# Mutating a minibinder against a Fibrobacteraceae EndoU nuclease

A tyrosine near the C terminus of the target, an EndoU nuclease from Fibrobacteraceae, marked the site where a three-helix, 64-residue minibinder rested its terminal phenylalanine. All structures and effects reported here were computed, not measured.

Target sequence: MGLKAATQPGVAYKPPELPKEHQHLLHELPQKYIQTELLPEEGNVPQKRPELSRTEEPSNPPKRYLKGDLESLEQTERFEANLIKHIFNGEVKSASAGKGKRRLEATGYHTEVIQNAEGQIIPGTKSAPDGKGVYEGKVTVKGVRKRTMGGMSTFFPAHWSPQHIVNAINQAYENKRAVDPTGNIFVGNSSEGVQIRMRINPNGKMASVYPVKEKI

Starting binder: MLTDEQKDELEDFLNKLAYIYNQSDDEDDEKLYKFFMRTAKEVLEIIGDDKTEDEIFERFLGDF

Folding the sequences together gives this model.
Amino acid sequence: MGLKAATQPGVAYKPPELPKEHQHLLHELPQKYIQTELLPEEGNVPQKRPELSRTEEPSNPPKRYLKGDLESLEQTERFEANLIKHIFNGEVKSASAGKGKRRLEATGYHTEVIQNAEGQIIPGTKSAPDGKGVYEGKVTVKGVRKRTMGGMSTFFPAHWSPQHIVNAINQAYENKRAVDPTGNIFVGNSSEGVQIRMRINPNGKMASVYPVKEKI
Amino acid sequence: MLTDEQKDELEDFLNKLAYIYNQSDDEDDEKLYKFFMRTAKEVLEIIGDDKTEDEIFERFLGDF
């Protein structure tokens, strides 16, 4: 039984059916869009970011590397051409924003260890790391907001070098299992037990990856 | 007709659902995928931004 909204006058939106474990989220979320003001954008409430950035932010990882250091990465033959930039710097792309409109959107950015990276975690949004060191935060790339993944990226453990990250991704690739019915999304584990989700194209190369943060 | 802000909010809702799906580790991944695809098609129809299943995958599920 699907949703039917486009043909009903006076009904702007009807939430779709969810599995039981998600039903409350969808039901509540549509009412918020219609009846309540959204929470302020991250840029509209600066009161906590400057203070939190100084005192309550998790410790920043050492930024010991430059983009040029990425040229020496080994074991990248299973990586699509842009994957290194995608992970270590993030990307900005033009994306559809509705009929006839286009908007720049950020994507990627999964490690903070590159000093001259154009990606940035929005102050005040960085989580504490989980038991394996994976953390998350809302990101920009070149000042452009990420919208996919709810605006979030997950981050490889803070002290992993670029080559360690590549090695972990390859380890996950070697023990991967498919997790979507189209055969495009896979998960596997690094030797440290960090779960890594991968989009793999039909040519066998990875186009996008991220570490999975443990649920509480 | 929906405002641009309302369309953005509905698309951000789809992005949040995609995040939940992409963070899922349960045995119901196929069920969640089918749910997401049906939901996305219906929401995008409401917005007036019809997309094929492949376009929905590329927009919401295939780029992290």
């Amino acid at each position: 039984m699907g949703l039917k909204a486009a043909t009903q006058p006076g009904v702007a939106y009807k939430p779709p059916e969810l599995p039981k474990e998600h039903q409350h989220l969808l039901h509540e979320l549509p009412q918020k869009y219609i009846q309540t003001e959204l929470l302020p954008e991250e840029g509209n409430v600066p009161q906590k970011r400057p203070e939190l950035s100084r005192t309550e932010e998790p410790s920043n990882p050492p930024k010991r590397y430059l983009k040029g250091d990425l040229e020496s990465l080994e074991q990248t033959e299973r990586f699509e051409a842009n994957l290194i930039k995608h992970i270590f710097n993030g990307e900005v792309k033009s994306a559809s924003a509705g009929k006839g409109k286009r908007r720049l959107e950020a994507t990627g950015y999964h490690t903070e260890v590159i000093q001259n990276a154009e990606g940035q975690i929005i102050p005040g949004t960085k989580s504490a790391p989980d038991g394996k060191g994976v953390y998350e935060g809302k990101v920009t790339v070149k000042g452009v907001r990420k919208r996919t993944m709810g605006g979030m990226s997950t981050f490889f453990p803070a002290h992993w070098s670029p080559q360690h990250i590549v090695n972990a991704i390859n380890q996950a690739y070697e023990n991967k299992r498919a997790v979507d019915p189209t055969g495009n999304i896979f998960v596997g584990n690094s030797s440290e037990g960090v779960q890594i989700r991968m989009r793999i194209n039909p040519n066998g190369k990875m186009a996008s990856v991220y570490p999975v943060k443990e649920k509480i | 007709m929906l405002t641009d802000e309302q369309k953005d909010e509905l698309e951000d809702f789809l992005n949040k659902l995609a995040y939940i799906y992409n963070q899922s580790d349960d045995e119901d991944d196929e069920k969640l995928y089918k749910f997401f695809m049906r939901t996305a098609k219906e929401v995008l129809e409401i917005i007036g931004d019809d997309k094929t299943e492949d376009e929905i995958f590329e927009r919401f599920l295939g780029d992290f």

Each variant was built on and compared with the template, the best design up to that point.

## 1. Lys16 to Glu

The predicted interface for Lys16 to Glu was likely better than the template's. In helix 1, the lysine had made no steady contact, whereas the glutamate packed against target Gly150. No salt bridge appeared at this position, but a negative charge may have suited a site rich in arginine and lysine. This variant became the template.

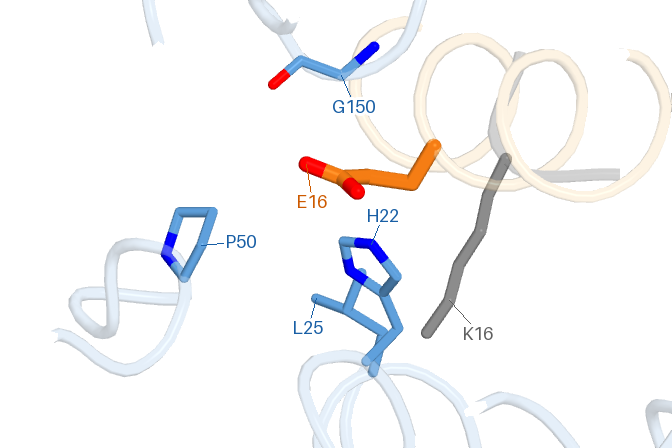
Lys16 to Glu, with the old side chain in gray, the new one in orange, and target His22, Leu25, Pro50 and Gly150 in blue. In every panel, a dashed line is a polar contact in that particular model; the text goes by what most predictions agree on, which may be fewer bonds.

## 2. Asp49 to Leu

With Asp49 to Leu in place, predicted binding was weaker. This loop aspartate had grazed target Lys99, while leucine found no steady partner. A hydrophobic side chain was probably a poor match for these polar surroundings, and the mutation was dropped.

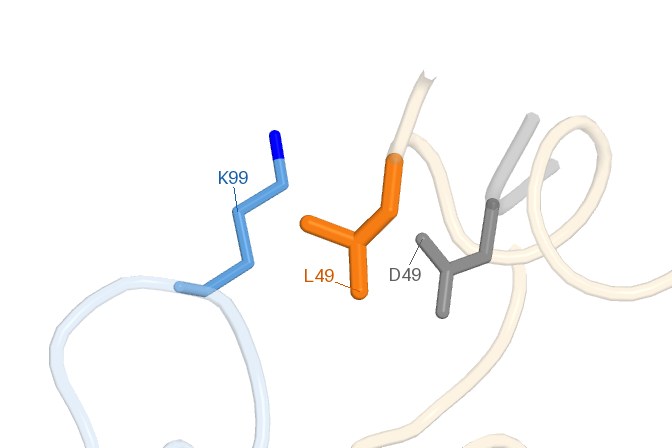
Asp49 to Leu beside target Lys99.

## 3. Glu11 to Ile and Asn22 to His

According to the prediction, Glu11 to Ile with Asn22 to His made the binder better at holding the target. In helix 1, Glu11 had only brushed target Ser96, whereas isoleucine packed against target Ala97. The histidine stayed against target Met149 but lost the asparagine's contacts with target Arg197 and Tyr210.

The pose shifted, and binder Asp8 and Asp12 gained salt bridges to target Lys101 and Arg103, respectively, while binder Asp4 lost its bridge to Lys101. Neither mutation could be credited alone, and both entered the template.

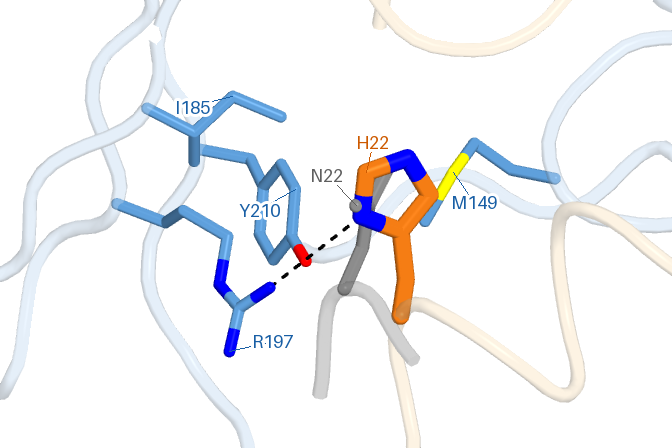
Asn22 to His with target Met149, Ile185, Arg197 and Tyr210.

## 4. Asp63 to Asn

For Asp63 to Asn, the modelled interface was likely equal to the template's. In the C-terminal loop, the amide still packed against target Thr107 but lost the hydrogen bond to it and the salt bridge to target Lys93. A backbone hydrogen bond to target Thr148 may have compensated. The template kept aspartate.

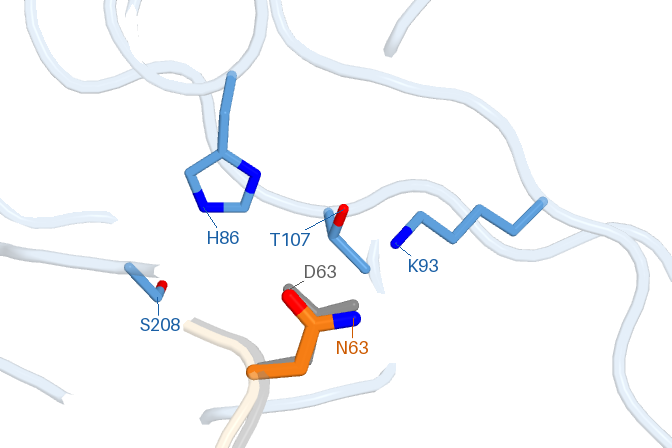
Asp63 to Asn with target His86, Lys93, Thr107 and Ser208.

## 5. Ile46 to Leu

Ile46 to Leu left expected binding about the same. Both isomers packed against target His22 from helix 2, suggesting that the branching of the side chain mattered little. Isoleucine was retained.

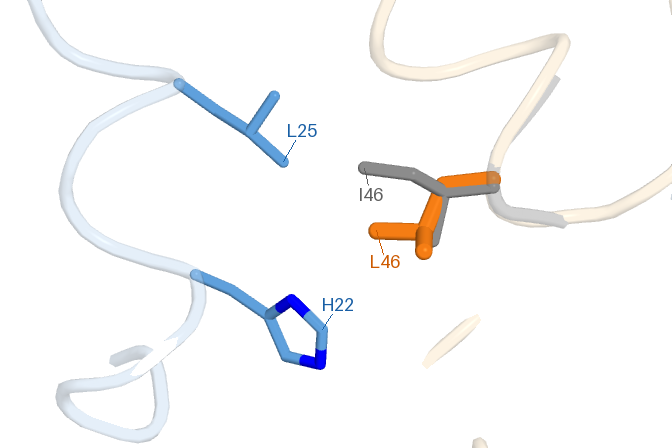
Ile46 to Leu near target His22 and Leu25.

## 6. Leu10 to Phe

Leu10 to Phe made the binder no better or worse at holding the target in the prediction. The leucine in helix 1 had lain against target Leu18, and the ring made no steady contact. That packing therefore appeared dispensable, and the template was unchanged.

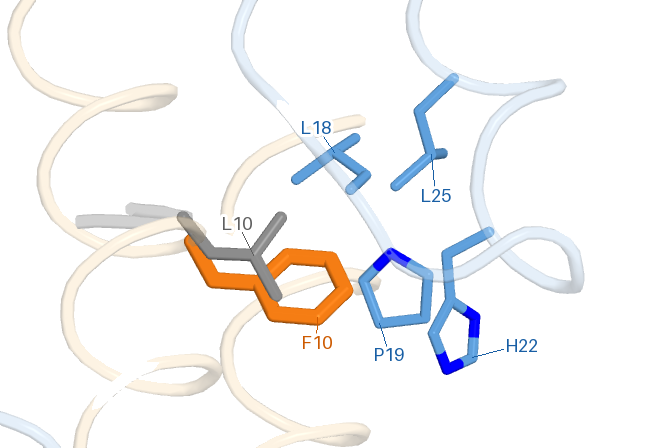
Leu10 to Phe near target Leu18, Pro19, His22 and Leu25.

## 7. Asn15 to Trp and Arg59 to Tyr

The computed interface for Asn15 to Trp with Arg59 to Tyr was far worse, and the variant could not be placed reliably. Asn15 in helix 1 had packed against target Arg147 and Thr148. Arg59 in helix 3 had formed a salt bridge with target Glu105 and a hydrogen bond to the backbone of target Ser96. Crowding by tryptophan, loss of the positive charge, or both could have been responsible. The pair was discarded.

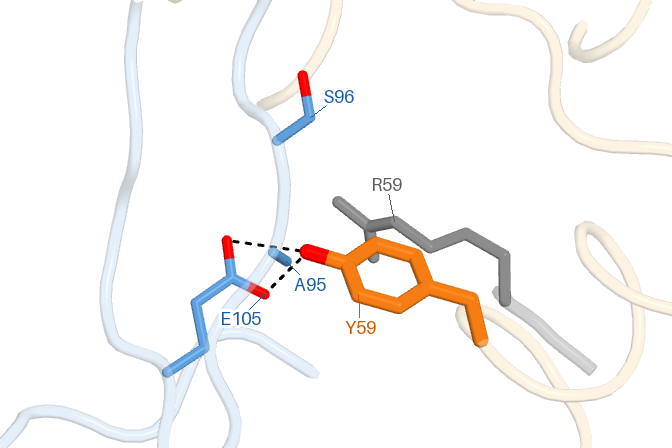
Arg59 to Tyr with target Ala95, Ser96 and Glu105.

## 8. Arg38 to Thr

With Arg38 to Thr, predicted binding was about as strong as before. The short threonine in helix 2 made no steady contact in place of the arginine's salt bridge to target Glu28. That bridge seemed to contribute little, although the template kept it.

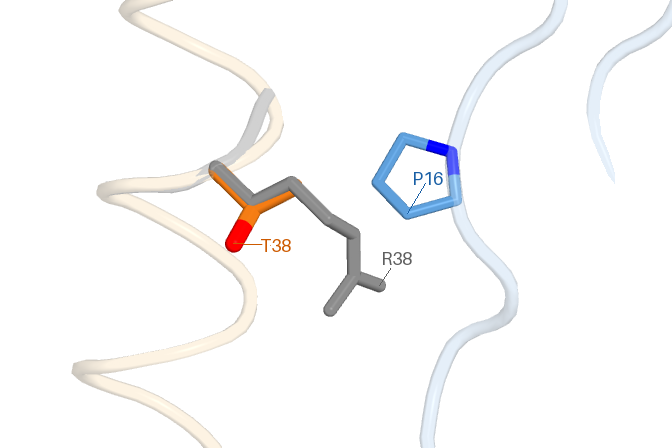
Arg38 to Thr near target Pro16, with the old binder laid onto the new pose.

## 9. Ile11 to Thr

The prediction showed no real change in the binder's hold after Ile11 to Thr. Both β-branched residues packed against target Ala97, so this helix 1 position apparently did not need a fully hydrophobic side chain. Isoleucine stayed.

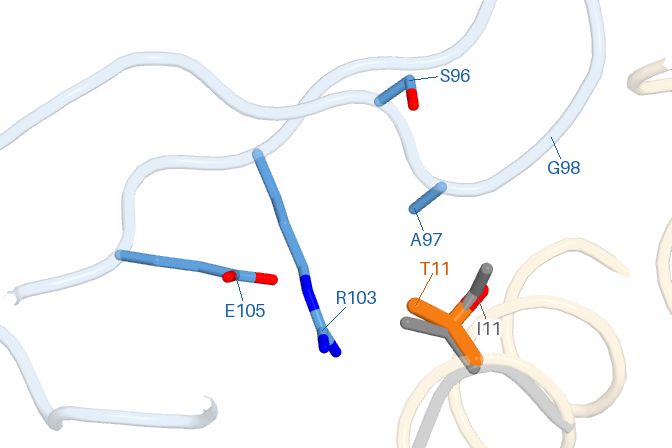
Ile11 to Thr with target Ser96, Ala97, Gly98, Arg103 and Glu105.

## 10. Lys7 to Tyr

The predicted interface for Lys7 to Tyr was likely worse than the template's. In helix 1, lysine had lightly touched target Ala97 and Lys101, while tyrosine packed against target Ala97 and Gly98. However, the pose shifted, and binder Phe13, Leu17 and Asp28 lost contacts with target Leu26, Leu29 and Lys32, respectively. The rigid ring may have gained local packing by unseating the binder elsewhere. It was not kept.

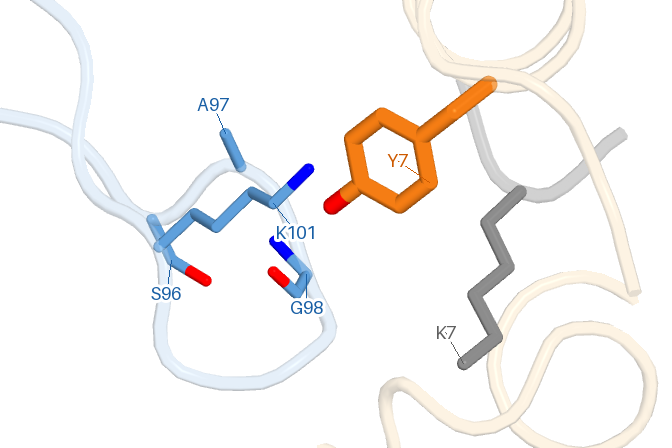
Lys7 to Tyr with target Ser96, Ala97, Gly98 and Lys101.

## 11. Leu10 to Asp and Gly62 to Ala

With Leu10 to Asp and Gly62 to Ala, modelled binding was much weaker. Aspartate lost the packing on target Leu18, as phenylalanine had without penalty. In the C-terminal loop, alanine rested against target Arg199 but lacked the glycine's backbone hydrogen bond to it. A charge near a hydrophobic patch or a less flexible loop might explain the decline. Both mutations were dropped.

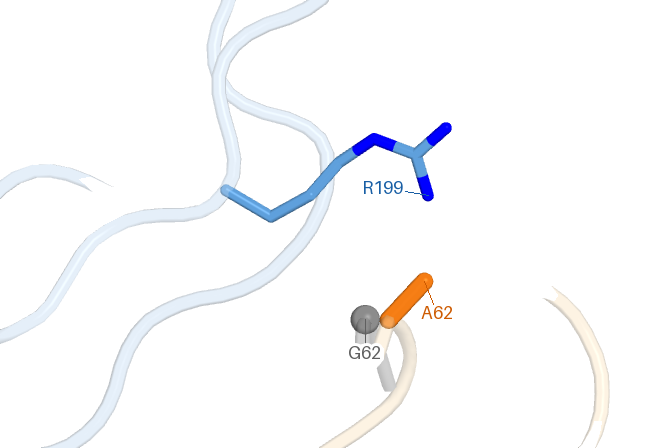
Gly62 to Ala beside target Arg199.

## 12. Ile20 to Val and Phe57 to Leu

According to the prediction, Ile20 to Val with Phe57 to Leu made the binder far worse at holding the target. Valine in helix 1 preserved the contact with target Tyr33. Leucine in helix 3 still met target Asn184 and Ile185 but no longer reached Thr182 or Arg199, and binder Glu58 lost its salt bridge to that arginine. The contacts pointed toward the missing ring, although its effect was not isolated. The template stood.

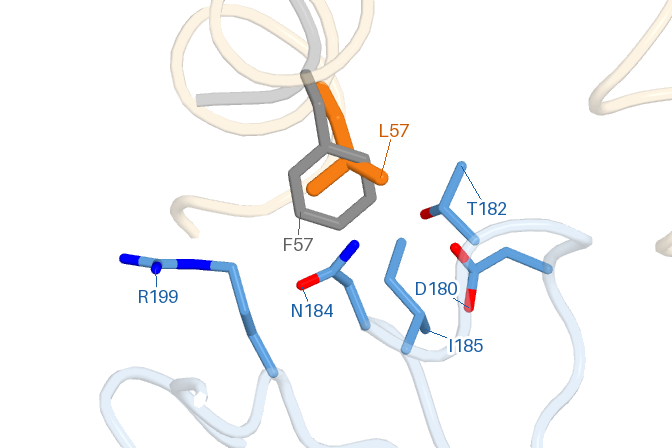
Phe57 to Leu with target Asp180, Thr182, Asn184, Ile185 and Arg199.

## 13. Ile46 to Ser and Asp49 to Thr

The computed interface for Ile46 to Ser with Asp49 to Thr was far poorer, with no dependable pose. In the template, Ile46 had packed against target His22, and Asp49 had hydrogen-bonded to target Ser96 and the Gly98 backbone. Serine offered little hydrophobic surface and threonine lacked the carboxylate, so either could have contributed. Neither was retained.

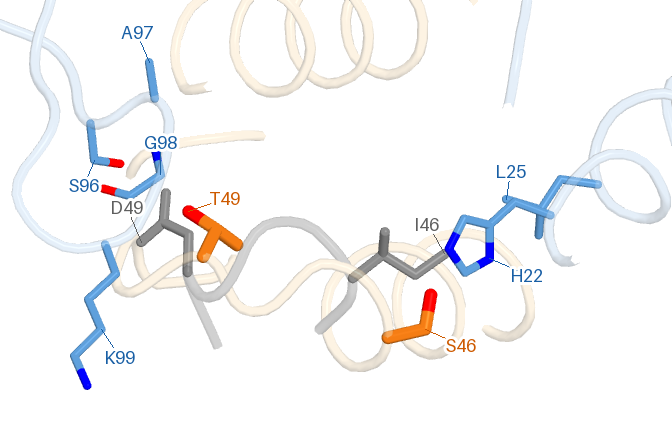
Ile46 to Ser and Asp49 to Thr, laid onto the earlier design's pose, with target His22, Leu25, Ser96, Ala97, Gly98 and Lys99.

## 14. Asp29 to Arg

With Asp29 to Arg, expected binding was stronger. From helix 2, aspartate had scarcely reached target Val179, whereas arginine hydrogen-bonded to its backbone and packed against target Asp180. Binder Tyr21 also gained a hydrogen bond to Asp180. The added reach apparently outweighed the like charge of nearby target Arg197. This variant became the template.

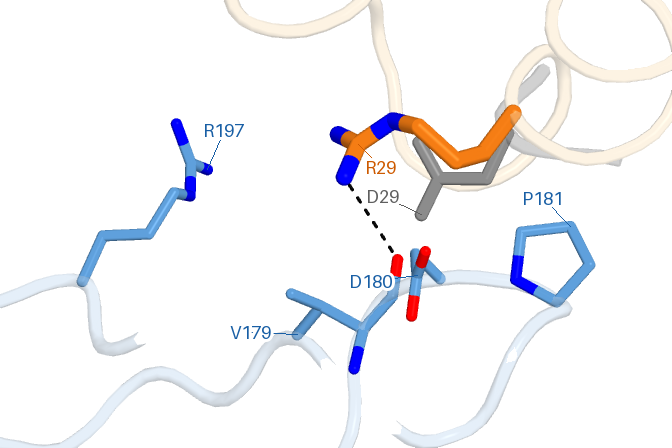
Asp29 to Arg with target Val179, Asp180, Pro181 and Arg197.

## 15. Lys7 to Met and Phe13 to Tyr

Together, Lys7 to Met and Phe13 to Tyr left the predicted hold essentially unchanged. In helix 1, methionine replaced glancing contacts with packing on target Gly98 and Lys99. The tyrosine kept the phenylalanine's contacts with target Pro16 and Leu26, reached target Tyr13 and Pro15, and hydrogen-bonded to the backbone of target Leu25. The contacts did not explain the lack of benefit, and neither mutation was adopted.

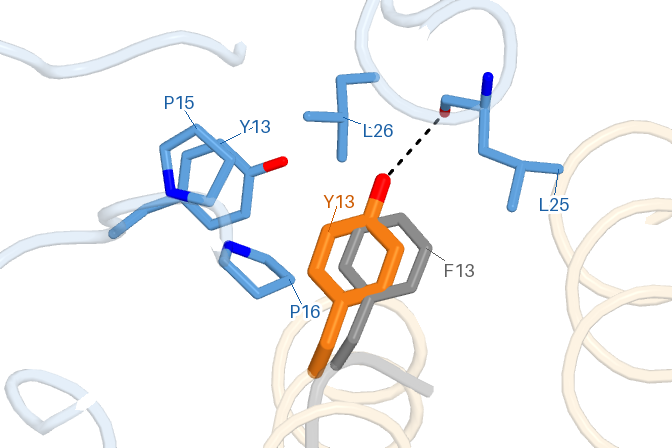
Phe13 to Tyr with target Tyr13, Pro15, Pro16, Leu25 and Leu26.

## 16. Arg59 to Glu

The predicted interface for Arg59 to Glu was far worse than the template's. Glutamate in helix 3 only skimmed the target, losing the salt bridge to target Glu105 and the hydrogen bond to the backbone of target Ser96. Repulsion from Glu105 probably added to the loss. Arginine was retained.

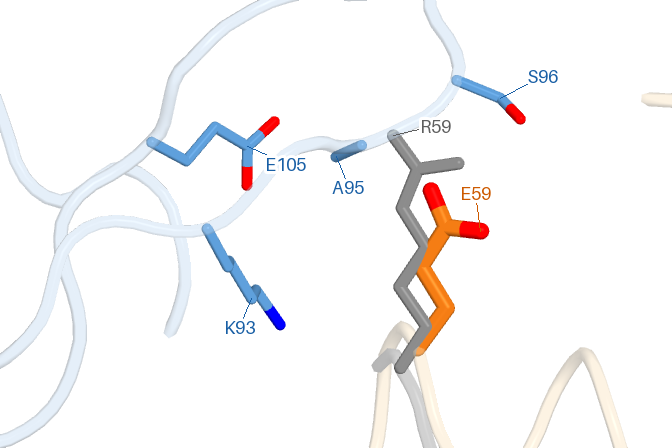
Arg59 to Glu with target Lys93, Ala95, Ser96 and Glu105.

## Best design and target preferences

Variant 14 was best overall, carrying Glu11 to Ile, Lys16 to Glu, Asn22 to His and Asp29 to Arg. Its interface was modelled with confidence, and its predicted binding was far better than that of the starting binder.

Final binder: MLTDEQKDELIDFLNELAYIYHQSDDEDREKLYKFFMRTAKEVLEIIGDDKTEDEIFERFLGDF

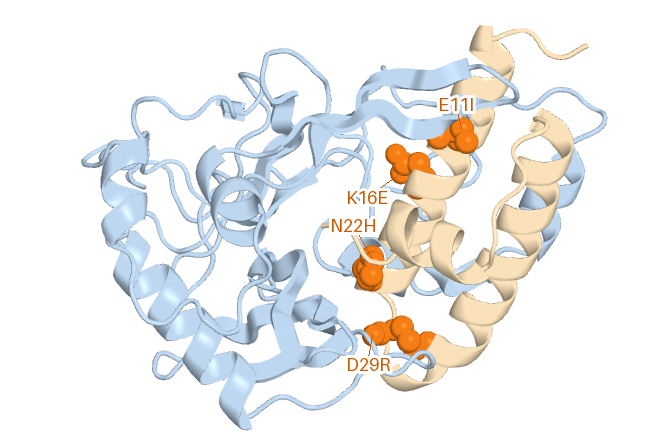
The final complex, with the target in pale blue, the binder in pale orange and side chains that differ from the start as orange spheres.

The predictions favored arginine at binder position 59, facing target Glu105, and at 29, reaching the backbone of target Val179. They also favored glutamate over lysine at 16 and aspartate over leucine at 49. Binder Phe64 nestled against target Ile185, Met198, Val209 and Tyr210, while binder Asp8 and Asp12 paired with target Lys101, Arg103 and Arg147, although these three binder positions were never varied.

Evidence from paired mutations was less certain, but supported Ile11 with His22, an aromatic ring at 57, glycine at 62 and a large aliphatic residue at 46. Binder positions 10, 11, 38 and 63 each tolerated a substitution. The predictions argued against an acid at 59, tyrosine at 7 and leucine at 49, and, more tentatively, against tryptophan at 15 or an acid at 10.